Side-chain substitutions in a minibinder against a peptidase dimerization domain-containing protein

The target is a peptidase dimerization domain-containing protein from Gammaproteobacteria.

Target sequence: LAIGVVTAINGASRGIIELTGKAGHAGTTPMDLRRDALAAAAEIILAVERRARAEPELVATVGHIETPGGAGNTVPGKVQMTLDLRSP

Starting binder sequence: QTNTFIVDLRGLGEQARAALEALRILMENPPKHRAVVADIAYAFLRRVRRDLRRAGHLSPEIDRMVDRLFRQVDEAAARLAKGELVLSPDQ

Backbone model:
């Protein structure tokens, strides 16, 4: 087992969160049948923020979010967003 | 190092495996970062259960599968918090 430390303090994690739901027309998809990827993303974003506020010296950022192929009249079927986590 | 966390609301099997793989990848990260990933998994599972319930598709079998996934996230997070290095087989 070999461990090499080259830099000073490195407490950063970065990632991409991809959510896949089911795209649908906003006017014809009943609320009970939706698998809305953007609504799920919002819940995840808030969970990330809540954890970061509860943990000393942890910062967490969702710095970019997009709905590929999205439109205002479409239930989003896909979301991509970034996650940046840092702590000492 | 960049990790991709894939959440698939179309089905439970692939989503469960993807969430657990993300936790495994982050086992090399600080404990506080692993807690965030666990909370992401919890939020995802809560959302999936709620969506299935609203659609009338939350059978007892599927509900038990979701419960098992919650327990797997708990186990992964708890074992790392204890600092154990020995893997235990599921009982």
């Amino acid at each position: 087992l070999a461990i090499g430390v080259v830099t000073a303090i490195n407490g950063a994690s970065r990632g991409i969160i991809e959510l896949t739901g089911k795209a649908g027309h906003a006017g014809t998809t009943p609320m009970d049948l939706r698998r809305d990827a953007l609504a799920a993303a919002a819940e995840i974003i808030l969970a990330v923020e809540r954890r970061a506020r509860a943990e000393p010296e942890l910062v967490a950022t969702v710095g970019h979010i997009e709905t590929p192929g999205g439109a205002g009249n479409t239930v989003p079927g896909k979301v991509q967003m970034t996650l940046d986590l840092r702590s000492p | 190092q960049t990790n991709t966390f894939i959440v698939d609301l179309r089905g439970l099997g692939e989503q469960a495996r993807a969430a657990l793989e993300a936790l495994r990848i982050l086992m090399e990260n600080p404990p506080k970062h692993r807690a965030v990933v666990a909370d992401i998994a919890y939020a995802f599972l809560r959302r999936v259960r709620r969506d299935l319930r609203r659609a009338g598709h939350l059978s007892p079998e599927i509900d038990r599968m979701v419960d098992r996934l919650f327990r797997q996230v708990d186990e992964a997070a708890a074992r790392l918090a204890k600092g154990e290095l020995v893997l235990s087989p599921d009982q």

All structures and binding changes described here are computational predictions, not experimental observations.

Step 1. With L9G+R10N+R54K, computed binding goes down, and the starting design remains the template for further substitutions. Binder loop residues Leu9 and Arg10 both engage target Thr20 and Arg35, whereas their replacements keep no lasting contact. Lys54, in binder helix 2, gains packing against target Asp32. The detached loop is the likely cause, although no substitution is tested alone.

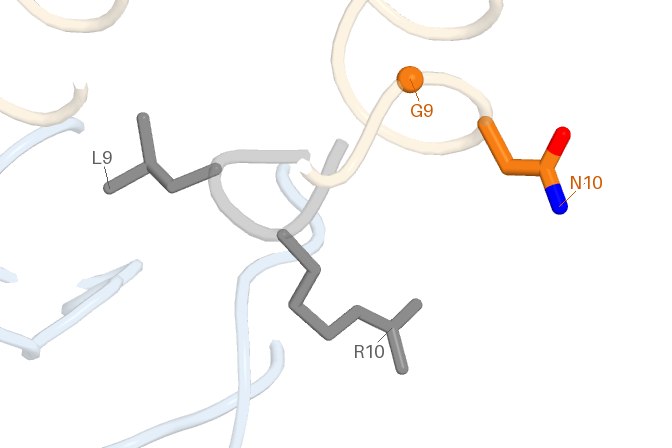
Close-up of L9G+R10N, with old side chains in gray and new ones in orange; target residues, blue where shown, are too distant to appear here. These views use one predicted model apiece and draw its polar contacts as dashes; some don't hold up in repeat predictions, and the text doesn't count them.

Step 2. V7L is predicted to bind better and becomes the template. In the binder's strand, leucine keeps valine's backbone hydrogen bonds to target Glu18 and Thr20 and its packing against target Leu19. Elsewhere, binder Asp51 gains contact with target Arg35. The longer hydrophobic side chain may fit more snugly, but its unchanged partners do not establish this.

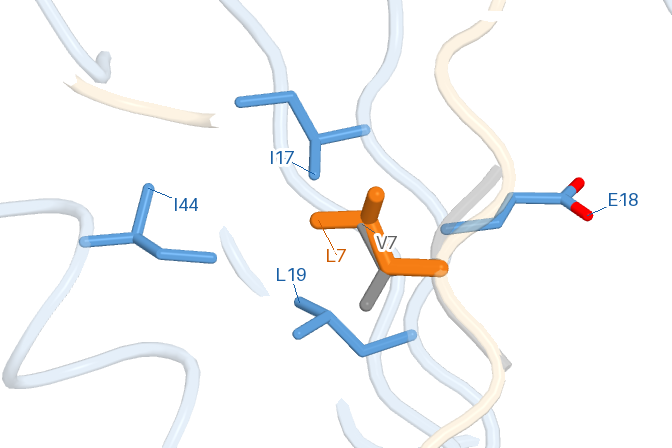
V7L with target Ile17, Glu18, Leu19 and Ile44.

Step 3. R71A leaves predicted affinity about the same and is not kept. Neither arginine nor alanine at this site in binder helix 3 makes a persistent contact with the target.

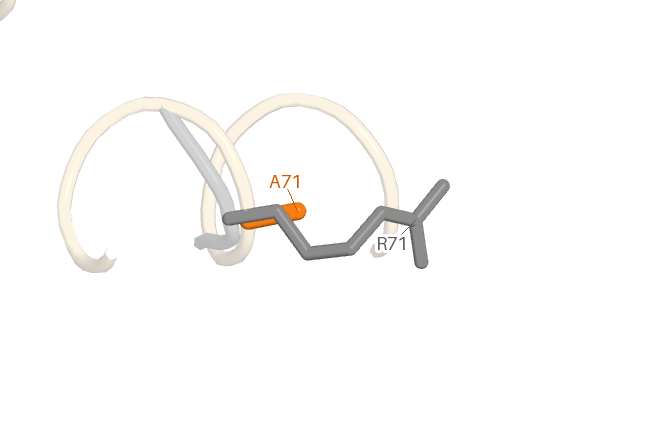
R71A, with no target residue close enough to show.

Step 4. A22S+E28Q+P30M outperforms the template in silico and is carried forward. Binder Met30 rests against target Ser13, which the loop's original proline only grazes, while the two helix 1 positions stay off the interface. Binder Arg10 gains contact with target Lys22, though some contacts elsewhere lapse. Methionine's reach may help, but the gain belongs to the set.

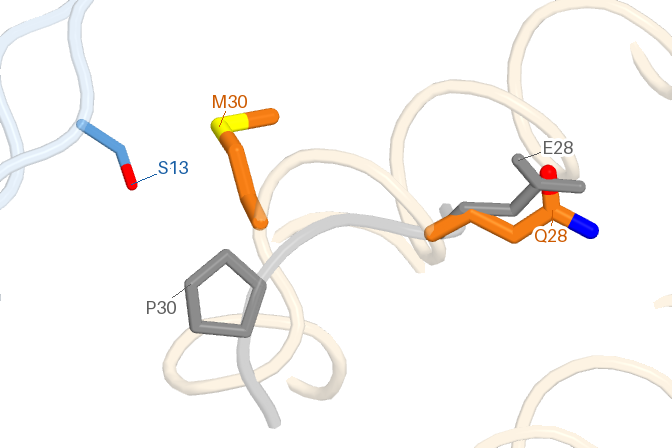
P30M+E28Q with target Ser13.

Step 5. For F5M+L9I+R54P, predicted affinity is far lower, and the template stands. Binder Met5 keeps the strand pairing but loses target Leu83, and binder Ile9 lacks leucine's backbone hydrogen bond to target Arg35. Binder Pro54 contacts target Asp32, but proline has no backbone amide hydrogen and may distort helix 2.

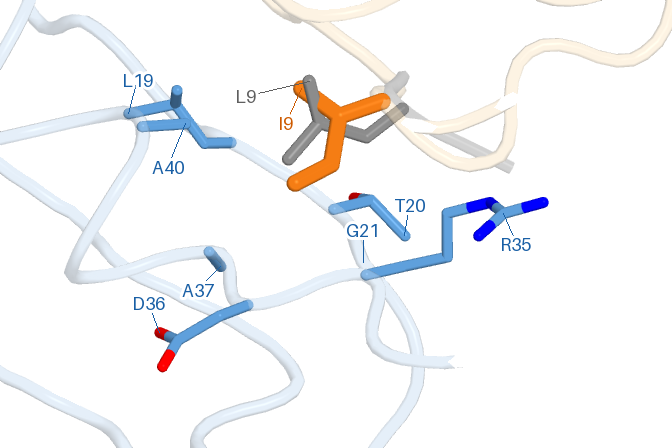
L9I with target Thr20, Gly21, Arg35, Ala40 and their neighbors.

Step 6. D39F is computed to be strongly unfavorable and is dropped. Binder Asp39, in helix 2, forms a salt bridge with target Arg51; with phenylalanine, the binder cannot be placed reliably. This single change suggests that a small acid suits the site much better than a bulky, uncharged ring.

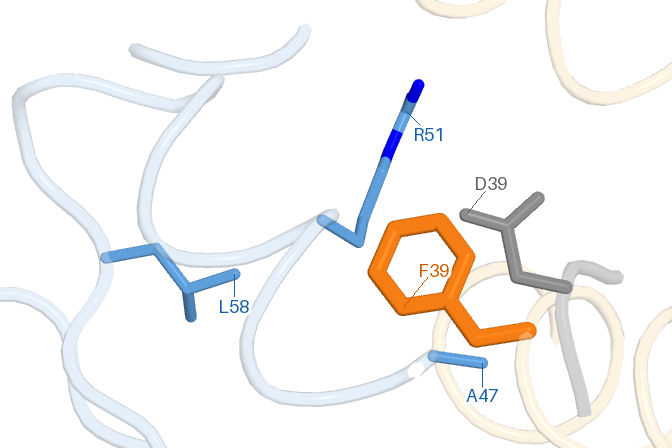
D39F with target Ala47, Arg51 and Leu58.

Step 7. With R50M, computed binding is essentially unchanged, and the template keeps Arg50. This helix 2 arginine forms a salt bridge with target Glu43, which methionine hardly reaches. The bridge appears dispensable, perhaps because binder Arg47 pairs with the same glutamate.

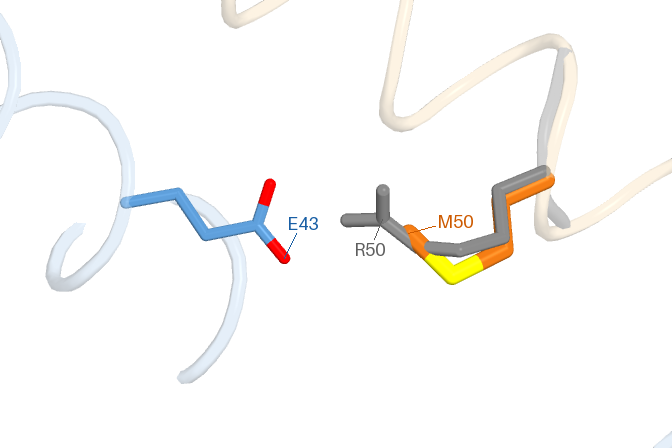
R50M with target Glu43.

Step 8. F5L+K32M+D39G is predicted to bind worse and is set aside. Binder Gly39 gives up the salt bridge to target Arg51, and binder Met32 loses the loop's hydrogen bond to the backbone of target Pro88. Binder Leu5 preserves the strand pairing while exchanging target Leu83 for Ile3. Either lost polar interaction could contribute.

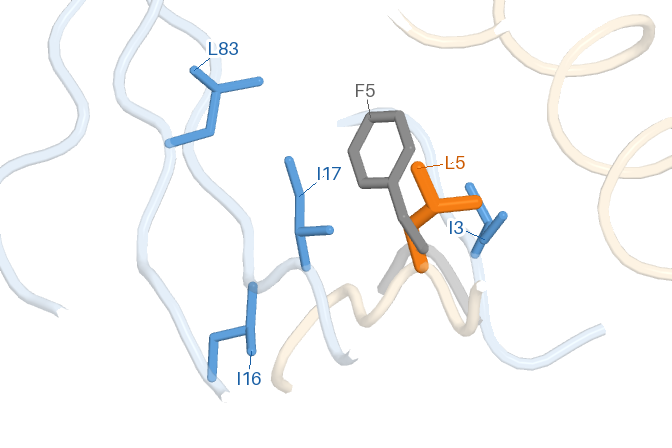
F5L with target Ile3, Ile16, Ile17 and Leu83.

Step 9. With A35L+L52A+I62D, computed binding goes up, and all three enter the template. In binder helix 2, Leu35 lies against target Arg51 as alanine did, and binder Val36 regains contact with that arginine. Binder position 52 still only skims target Arg35, and position 62, in helix 3, remains off the interface. Leucine may cover more of the arginine's aliphatic stem, but its effect is not isolated.

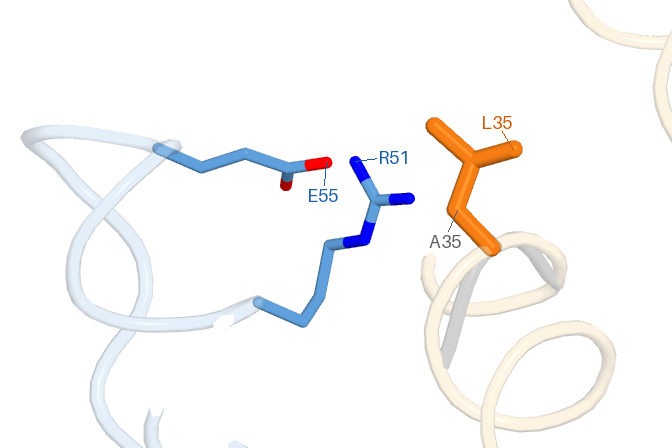
A35L with target Arg51 and Glu55.

Step 10. L35Q+V36I+A43R underperforms in silico by a wide margin and is discarded. Binder Gln35 still meets target Arg51, and binder Ile36 adds target Val48 to valine's partners. Binder Arg43 trades alanine's contact with target Ile44 for target Ala47 and lies near target Arg50. Charge repulsion and bulk at a small nonpolar site are plausible causes, although the other two helix 2 substitutions may share responsibility.

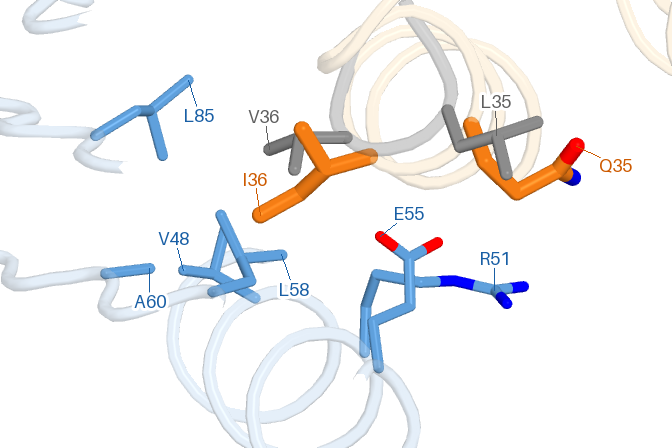
V36I+L35Q with target Val48, Arg51, Leu85 and their neighbors.

Step 11. D39I+A43G+R50W is predicted to bind far worse, leaving the template unchanged. The set removes the binder side chains that bridge to target Arg51, touch target Ile44 and supply a bridge to target Glu43. No dependable complex emerges, so the new contacts are unknown. The resemblance to step 6 points toward binder position 39, though glycine may also loosen the helix.

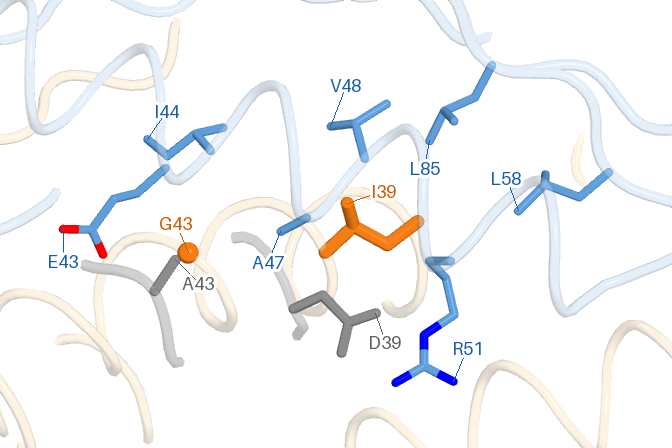
D39I+A43G with target Glu43, Ile44, Val48, Arg51 and their neighbors.

Step 12. With R47P, computed binding goes down sharply, so the template retains Arg47. This arginine lies across target Ala39 and Ala40 and forms a salt bridge with target Glu43, whereas proline holds no stable contact. Proline within helix 2 probably also disturbs the backbone that positions neighboring interface residues.

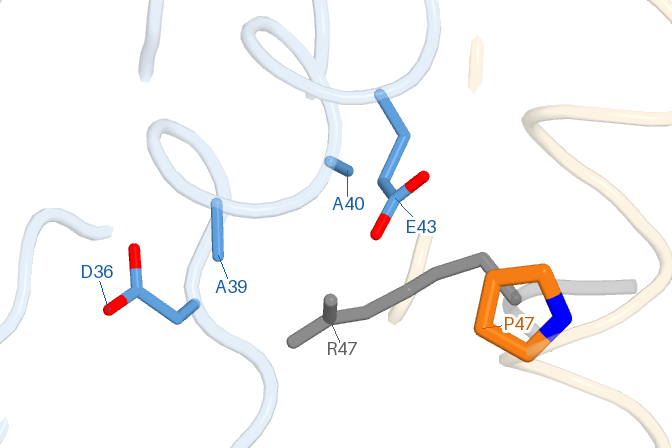
R47P with target Asp36, Ala39, Ala40 and Glu43.

Step 13. F5L+L9M+R47T is computed to be roughly neutral and is not adopted. Binder Leu5 sheds phenylalanine's packing but keeps the strand bonds, and binder Met9 preserves the backbone bonds to target Thr20 and Arg35. Binder Thr47 touches target Ala40 without bridging to target Glu43. Unless the other substitutions compensate, the penalty in step 12 owes more to proline than to the missing charge.

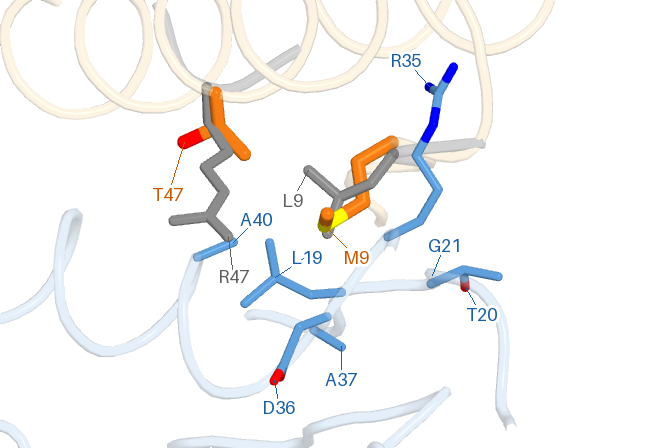
L9M+R47T with target Thr20, Gly21, Arg35, Ala40 and their neighbors.

Step 14. For D8E+M30I+I40F, predicted affinity is much lower, and the set is rejected. Binder Ile40, in helix 2, sits against target Ile44 and Val48; phenylalanine also reaches target Ile17 and Leu83, and the binder shifts on the target. Binder Glu8, in the strand, settles against target Thr20, while binder position 30 moves from target Ser13 to Gly11. Binder Phe5 and Leu9 lose some packing, suggesting that the new ring is too large for this hydrophobic patch, though it is not tested alone.

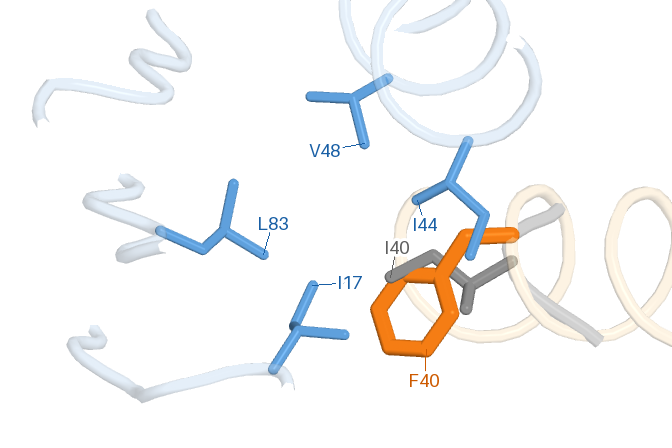
I40F with target Ile17, Ile44, Val48 and Leu83.

Step 15. D39Y+R47K+A55I is computed to be highly unfavorable and is not retained. In the template, these helix 2 positions make salt bridges to target Arg51 and Glu43 and a backbone hydrogen bond to target Asp32. The variant's placement is too uncertain to assign contacts. As in steps 6 and 11, a larger, uncharged replacement for binder Asp39 is the leading suspect.

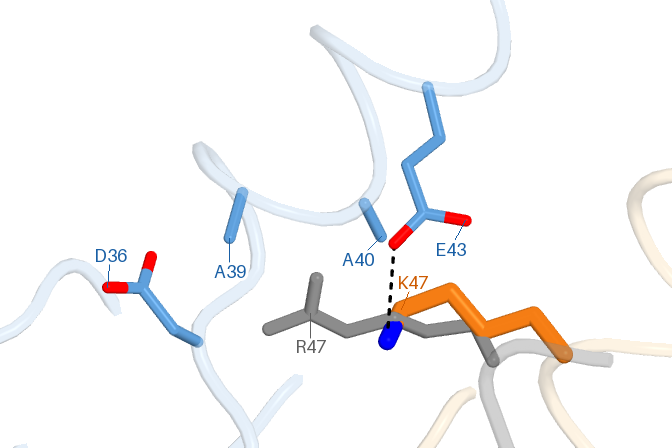
R47K with target Asp36, Ala39, Ala40 and Glu43.

Step 16. L9M+K32M+R54Q underperforms the template in silico and is dropped. Binder Met9 again keeps its backbone bonds, and binder Gln54 contacts target Asp32 as arginine does. Binder Met32 replaces the hydrogen bond to target Pro88 with packing against target Gly11. Since L9M appears tolerated in step 13, losing that bond or the positive charge near target Asp32 may matter more.

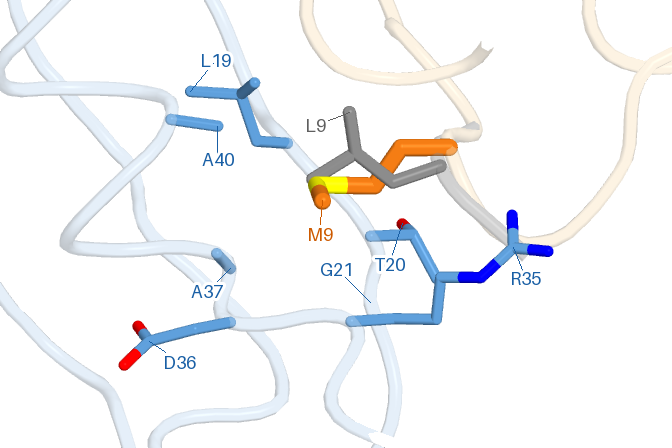
L9M with target Leu19, Thr20, Gly21, Arg35 and their neighbors.

Step 17. R10Y+K32R+H33N is predicted to bind worse, and the template holds. Binder Tyr10 keeps target Lys22 but exchanges target Thr20 and Gly21 for Arg35. Binder Arg32 loses the bond to target Pro88 despite its conserved charge. Binder His33 hydrogen-bonds to target Ser13 and Ser87, whereas asparagine bonds only to the former. A thinner network of loop hydrogen bonds may explain the decline.

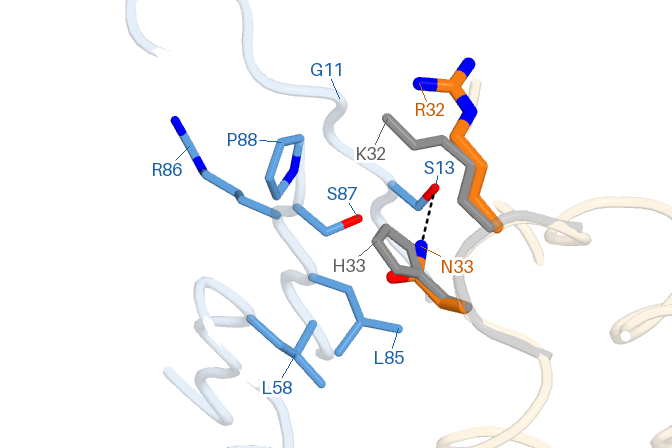
H33N+K32R with target Ser13, Leu85, Ser87, Pro88 and their neighbors.

Step 18. With I6K+L20I+L26G, predicted affinity is higher, and this variant becomes the template. Lys6, in the binder's strand, lies against target Glu18, which isoleucine scarcely contacts. Their opposite charges may help, although no salt bridge is modelled. Binder Leu7, His33 and Val36 gain packing against target Ile17, Arg86 and Val48, respectively, while binder Phe5 loses its packing. The two helix 1 substitutions lie off the interface but could act indirectly.

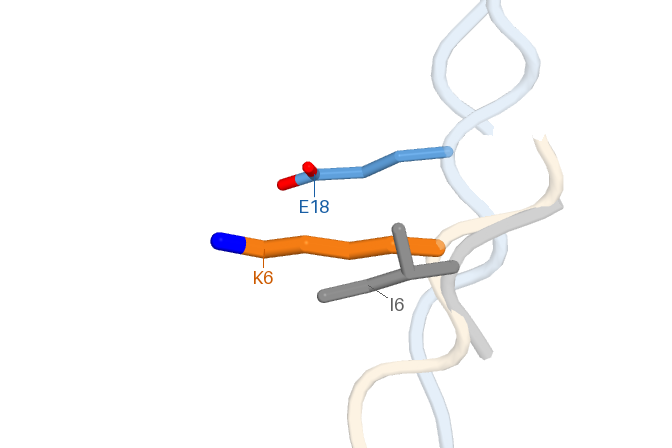
I6K with target Glu18.

Step 19. With K32R+R47F+R50T, computed binding goes down steeply, and the set is not kept. The binder changes position, and its Arg32 again lacks the bond to target Pro88. Binder Phe47 still covers target Ala39 and Ala40, but binder Thr50 falls out of contact, and neither bridges to target Glu43. Steps 7 and 13 suggest that either bridge can be spared; losing both may be costly.

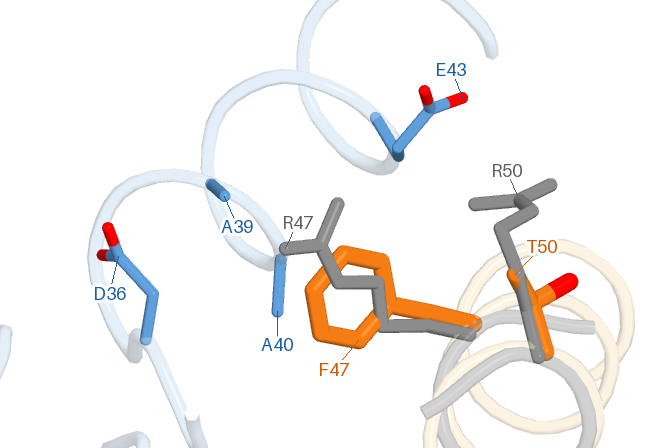
R47F+R50T with target Asp36, Ala39, Ala40 and Glu43.

The best design is the template from step 18, which is predicted to bind far better than the start and has a confidently modelled interface. It carries I6K+V7L+L20I+A22S+L26G+E28Q+P30M+A35L+L52A+I62D.

Final binder sequence: QTNTFKLDLRGLGEQARAAIESLRIGMQNMPKHRLVVADIAYAFLRRVRRDARRAGHLSPEDDRMVDRLFRQVDEAAARLAKGELVLSPDQ

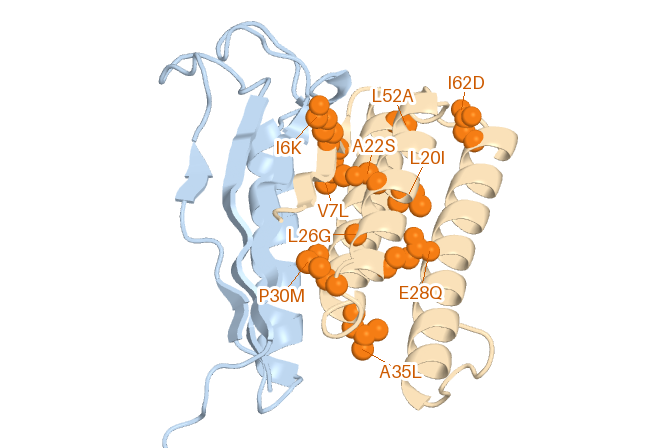
The whole final complex, with the target in pale blue, the binder in pale orange and side chains that differ from the start as orange spheres.

The predictions favor a binder whose backbone at positions 3, 5, 7 and 9 pairs with the target strand from Arg14 to Thr20. Leucine is preferred to valine at binder position 7, the only gain traced to a single substitution. Binder position 9 accommodates leucine or methionine, while Lys6, Met30 and Leu35 are supported only as members of favorable sets. In the loop before helix 2, the predictions lean toward keeping binder Lys32 and His33 for hydrogen bonds to target Pro88, Ser13 and Ser87.

Along helix 2, the clearest predicted preference is for binder Asp39 opposite target Arg51. Modest nonpolar side chains at binder Val36, Ile40 and Ala43 suit the patch formed by target Ile44, Val48 and Leu85, and at least one arginine at binder position 47 or 50 appears useful opposite target Glu43. On the binder, the predictions disfavor bulky, uncharged residues at position 39 and proline in helix 2. Less certainly, because the evidence comes from combined substitutions, they also disfavor glycine at 9, phenylalanine at 40 and arginine at 43.